Client: An arginine on a helix of my target, a bacterial flavodoxin-like domain-containing protein, meets both helices of my minibinder.

The target is: MTRILVVYASDYGNTKKMAEVIAAGVETVPGAEPVLRAAETVSAEDLLTSDGIIFGSPVHMGSMDWRIKKLIDSLCGGMWMKNSLVGKVGAVFATGSGHGHAGSGAELTLLSMLNNFAELGMVIVPLPKSTPGYAQSGLQWGAWSQSADENLKPIGLSDAGLVAARHHGANVARVAEALKGKTLFAG

The starting binder is: MSEIEQKLEEILSEIDGAIKTTVRLMKENPQKDGELEEQLDAVLVALYRASDAVENAIREVRK

Consultant: That is target R166, which touches M26 on binder helix 1 and E37, D41 and L44 on helix 2. All structures and binding outcomes here are predicted, not measured.

Client: Could D41K/D52Y cost the binder some of its grip?

Consultant: Yes, the predicted grip loosens sharply, and no reliable pose emerges. Binder D41 forms a salt bridge with target R166 and a hydrogen bond to H167, while D52 only grazes target K17. Lysine may repel R166, though the two changes aren't separated.

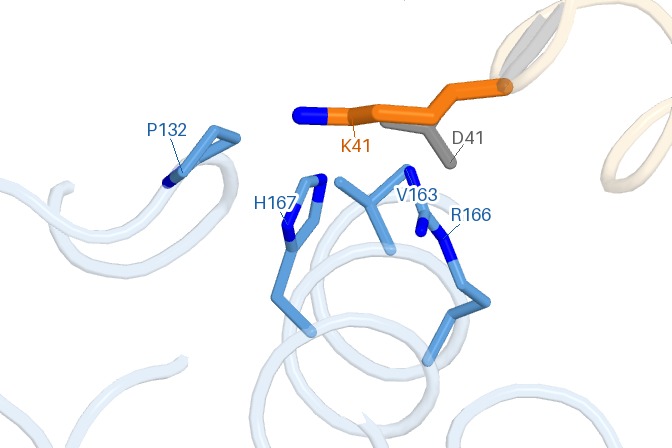
D41K overlaid on the earlier pose near target R166 and H167, with the old side chain gray, the new orange and target residues blue. In every panel, a dashed line is a polar contact in that particular model; the text goes by what most predictions agree on, which may be fewer bonds.

Client: Is Y48F/D52S worse at binding than the start?

Consultant: No, it's predicted to be better, and becomes the best design so far. On helix 2, Y48 rests against target K17 and V21; phenylalanine also reaches E20 and A24. Losing the hydroxyl may suit this partly nonpolar patch, although S52, still grazing K17, could contribute.

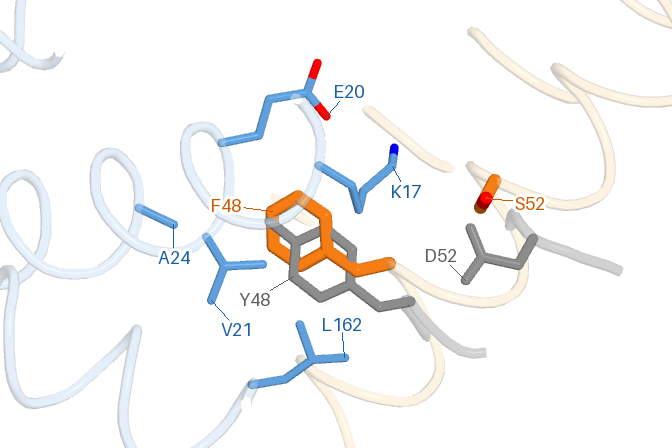
Y48F/D52S beside target K17, E20, V21 and A24.

Client: Could D41L weaken the interaction?

Consultant: Yes, it likely weakens it greatly, leaving no dependable pose. Leucine is close to aspartate in size but cannot make its polar bonds to target R166 and H167, suggesting those bonds matter.

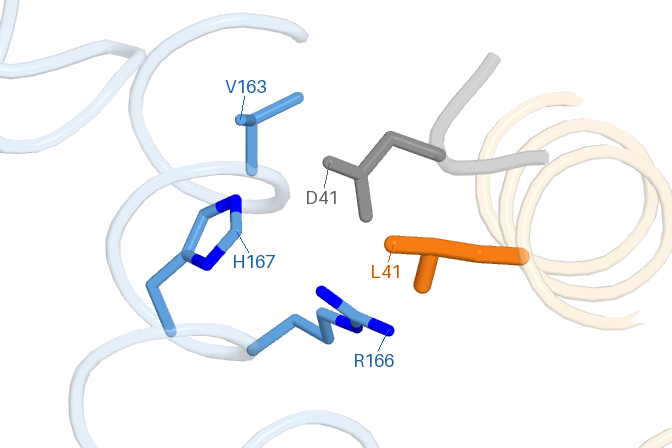
D41L beside target V163, R166 and H167.

Client: Could V23I/F48Y loosen the grip?

Consultant: Yes, the modelled grip loosens. On helix 1, I23 keeps target A24 and E27 but loses T28, and binder L44 leaves target R166. Y48 touches the same residues as F48, so contacts don't explain any cost of the hydroxyl.

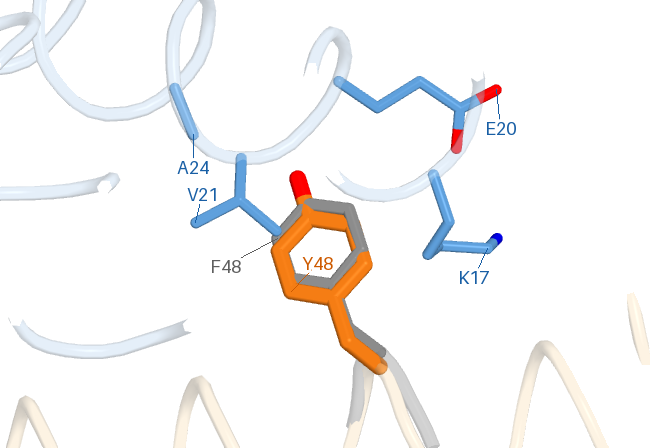
F48Y beside target K17, E20, V21 and A24.

Client: Does V23Y/F48M bind worse than the best design so far?

Consultant: Yes, far worse by prediction, with no trustworthy pose. Tyrosine may crowd valine's spot against target A24, E27 and T28, while methionine lacks the flat ring that lies on target V21. Either could be responsible.

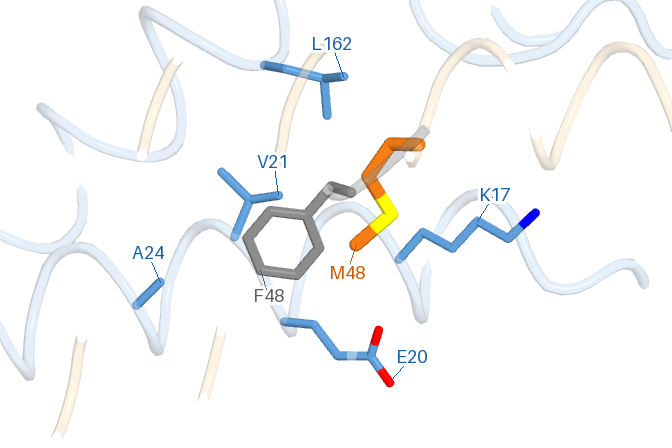
F48M beside target K17, E20, V21 and A24.

Client: Could D41Q/F48R weaken the interaction?

Consultant: Yes, a severe weakening is expected, and the binder's placement is uncertain. Glutamine removes the charge facing target R166, and arginine brings a positive charge toward target K17 and nonpolar V21. Both plausibly hurt.

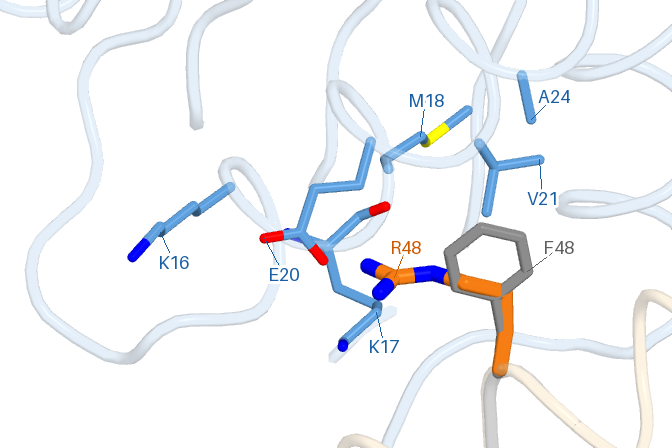
F48R overlaid on the earlier pose near target K17, E20 and V21.

Client: Could K32R/D41L cost some grip?

Consultant: Yes, the computed grip falls steeply, without a convincing pose. Binder K32 sits in the loop with no lasting target contact, and D41L alone already suffices for such a loss.

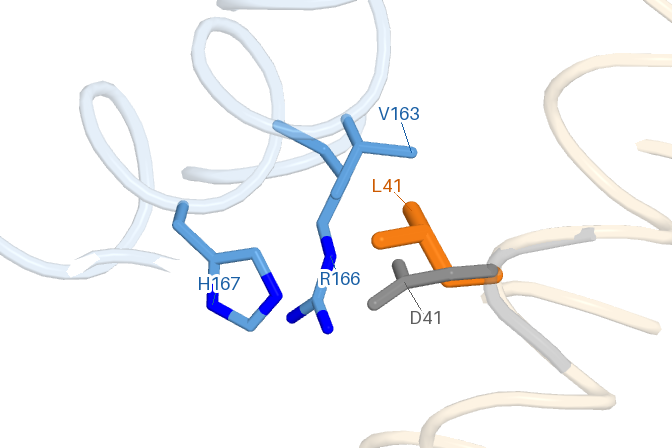
D41L overlaid on the earlier pose near target V163, R166 and H167.

Client: Is the P30D/R49K variant worse at binding?

Consultant: No, it's predicted to be better, and both changes carry forward. On helix 2, K49 keeps arginine's hydrogen bond to the target L157 backbone and salt bridge with D159, and adds packing against L162. The binder's loop residue D30 now brushes target P30. Either change may supply the gain.

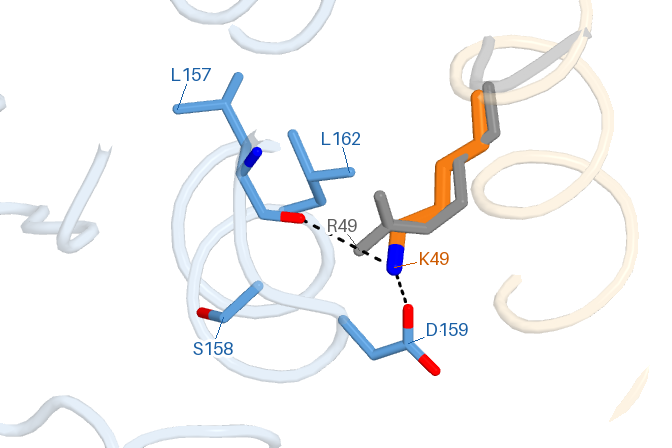
R49K beside target L157, D159 and L162.

Client: Could E28A/L44D weaken the interaction?

Consultant: Yes, it should weaken it greatly. Binder position 28, on helix 1, has no lasting contact either way. L44 lies against target R166, whereas D44 scarcely reaches it, so lost nonpolar packing may be the cause. Binder V23 also loses target A24, and K49 its bond to target L157.

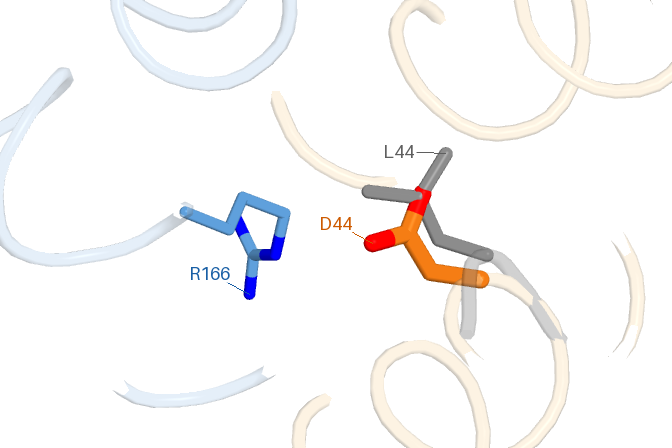
L44D beside target R166.

Client: Could Q31G/S52G loosen the binder's hold?

Consultant: No, the predicted hold stays about as before, so neither change is kept. Loop residue Q31 loses its packing on target R174, G52 still skims target K17, and binder V45 gains target V163. The R174 contact seems dispensable, or its loss is offset.

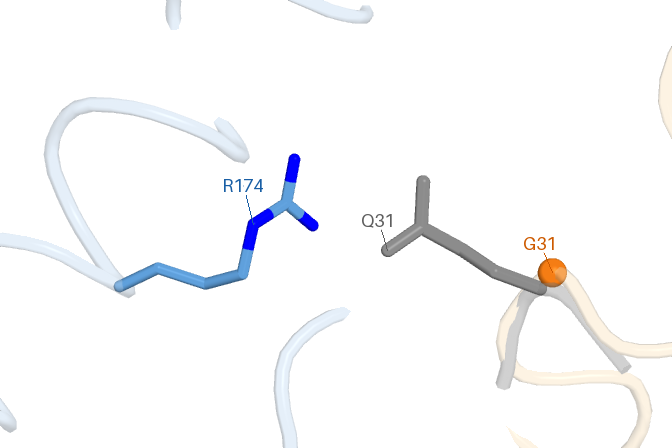
Q31G beside target R174.

Client: Is M26E/D30P worse than the best design so far?

Consultant: No, their computed binding is comparable, and the variant is set aside. E26 keeps target T28 and trades packing on R166 for a salt bridge. Binder L44 loses R166 and position 30 its faint contact, while V45 gains target V163. These shifts may cancel.

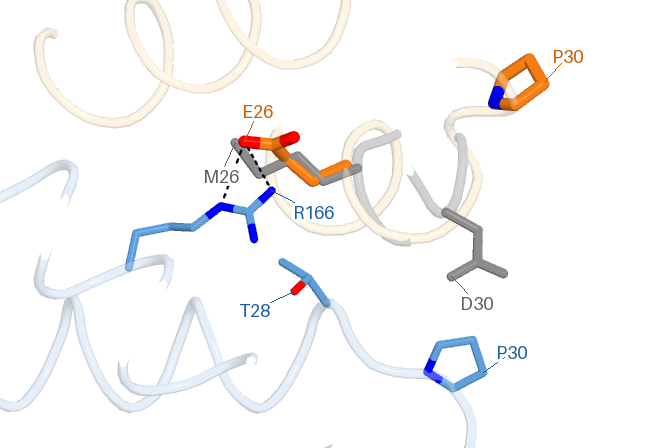
M26E/D30P beside target T28, P30 and R166.

Client: Could S52G/I58L weaken the interaction?

Consultant: Unlikely; it's expected to stay similar, and neither change carries forward. Position 52 skims target K17 with or without a side chain, and position 58, further along helix 2, makes no regular contact in either form.

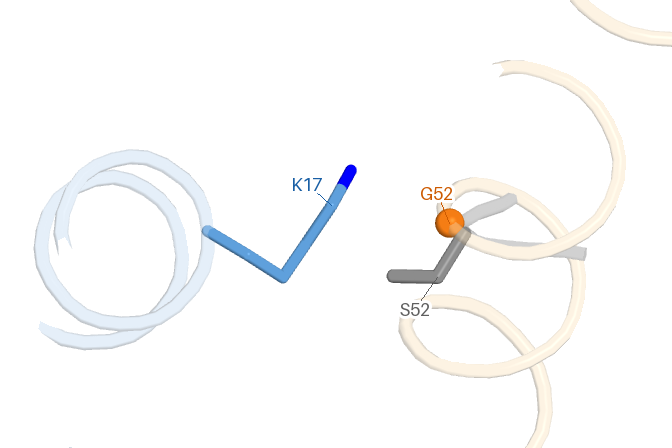
S52G beside target K17.

Client: Could E55F cost the binder some grip?

Consultant: Yes, the modelled grip loosens. E55, on helix 2, pairs with target K17 despite lying near the like-charged E20. Phenylalanine finds no steady partner, so losing the salt bridge apparently outweighs both relief from repulsion and binder D41's added packing on target H167.

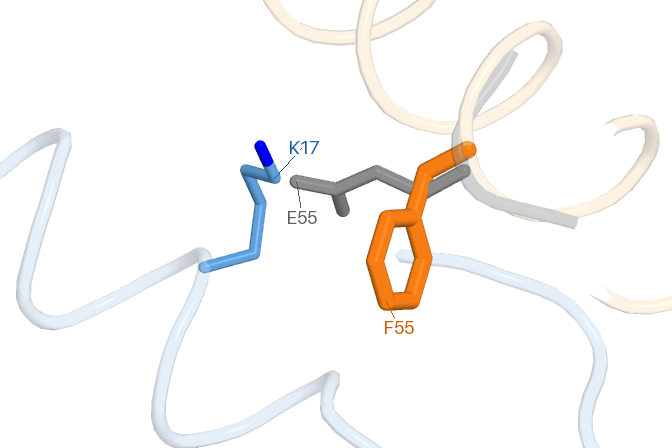
E55F beside target K17.

Client: Is the M26L variant worse at binding?

Consultant: No, it's predicted to be better, and becomes the best design so far. Leucine touches target T28 and R166 just as methionine does, while binder D30 settles against target P30. The less flexible side chain may fit more snugly, though its own contacts don't show why.

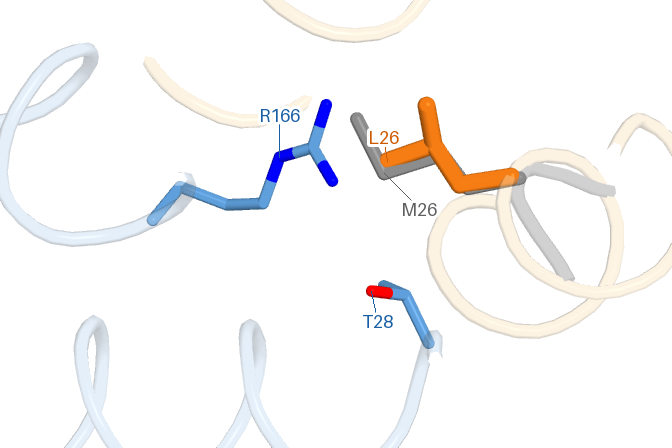
M26L beside target T28 and R166.

Client: Could D41Y weaken the interaction?

Consultant: Yes, a drastic weakening is predicted, with no credible pose. A bulky neutral ring replaces the carboxylate that engages target R166 and H167. Like lysine, leucine and glutamine, it lacks the negative charge this spot seems to need.

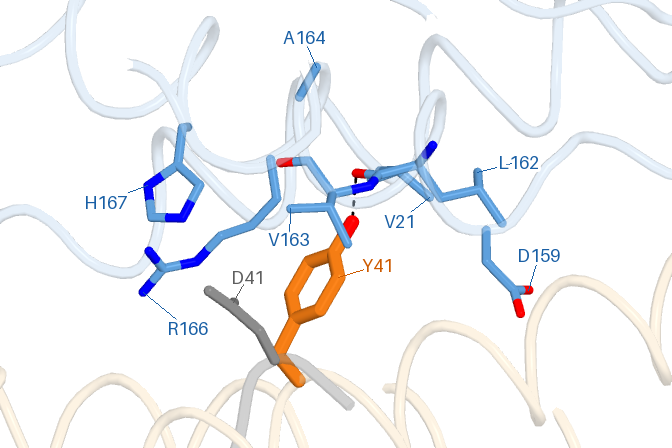
D41Y beside target V163, R166 and H167.

Client: Could L26E/L44E loosen the grip?

Consultant: Yes, the computed grip loosens greatly. Both glutamates form salt bridges with target R166, but position 44 loses its packing there and binder D30 leaves target P30. With binder E37 and D41 already on that arginine, the extra acids may repel their neighbors and cost more to strip of water than they return.

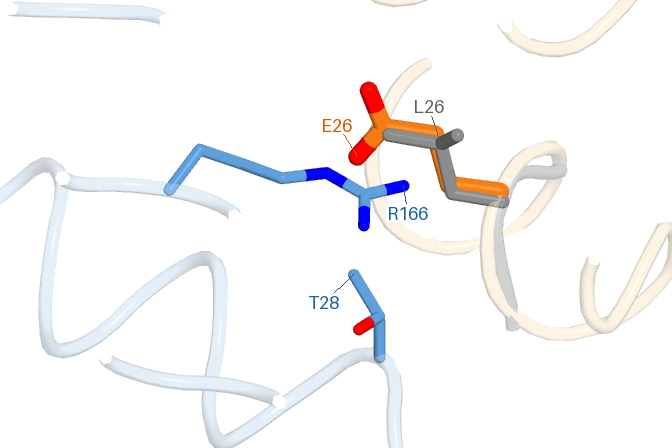
L26E beside target T28 and R166.

Client: Does L26P/K49Y bind worse?

Consultant: Yes, far worse in the prediction, which yields no settled pose. Proline may distort helix 1 where leucine meets target T28 and R166, and tyrosine cannot replace lysine's salt bridge with target D159. Their effects can't be separated.

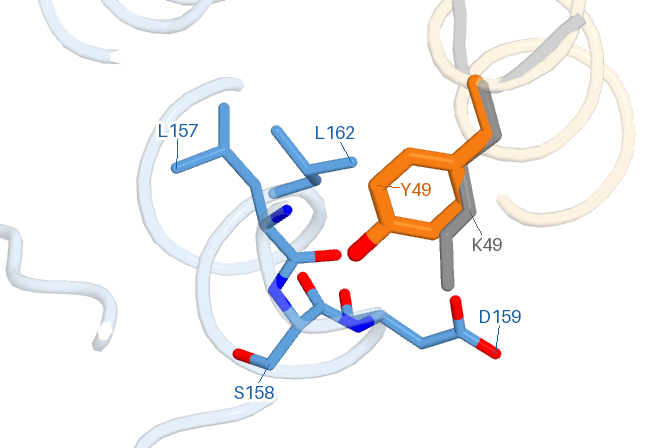
K49Y overlaid on the earlier pose near target L157, D159 and L162.

Client: Could F48W weaken the interaction?

Consultant: Unlikely; modelled binding stays similar, so F48 remains. Tryptophan keeps target V21 and A24 but exchanges K17 and E20 for L162 and R166. Binder V23 loses A24 and L44 loses R166, so the larger ring seems to gain contacts at its neighbors' expense.

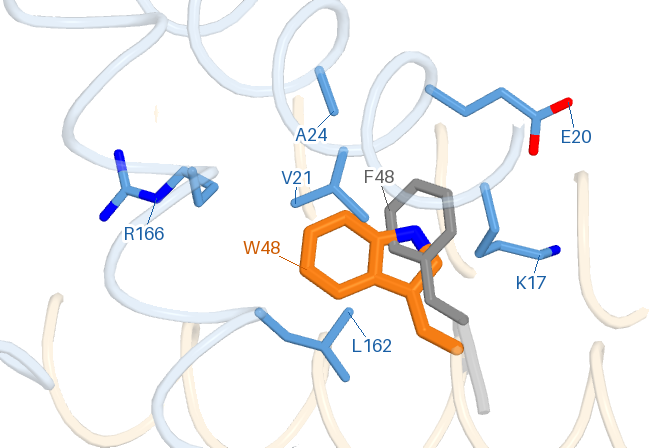
F48W beside target V21, A24, L162 and R166.

Client: Which design is best overall?

Consultant: The one carrying M26L/P30D/Y48F/R49K/D52S. It has a confidently modelled interface and is predicted to bind far better than the start.

Its sequence is: MSEIEQKLEEILSEIDGAIKTTVRLLKENDQKDGELEEQLDAVLVALFKASSAVENAIREVRK

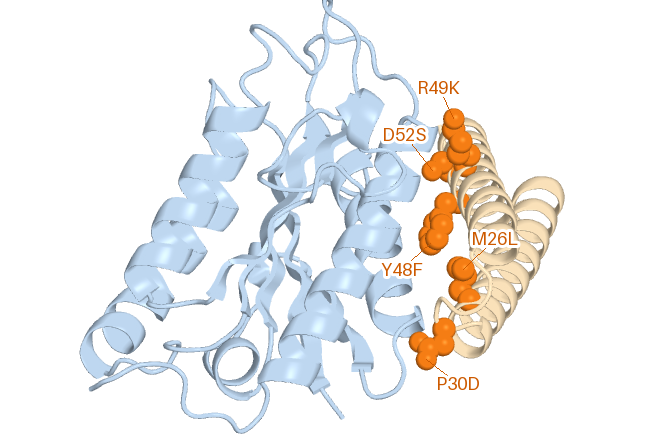
The final complex, with the target pale blue, the binder pale orange and side chains changed from the start as orange spheres.

Client: What does this target want from a binder?

Consultant: The predictions favor aspartate at binder position 41, facing target R166 and H167; every variant replacing it fares far worse. E37 shares that arginine but is never varied. Around it they favor leucines at 26 and 44, with valine nearby at 23 against target A24, E27 and T28.

Further along helix 2, they favor phenylalanine or tryptophan at 48 over target V21 and A24, a positive side chain at 49 for target D159, and glutamate at 55 for target K17. Binder positions 31 and 58 look tolerant, as does 52 with small residues.

They argue against acids at 44, even where a salt bridge forms. From paired changes only, they also discourage larger residues at 23, proline at 26, tyrosine at 49, and tyrosine, methionine or arginine at 48.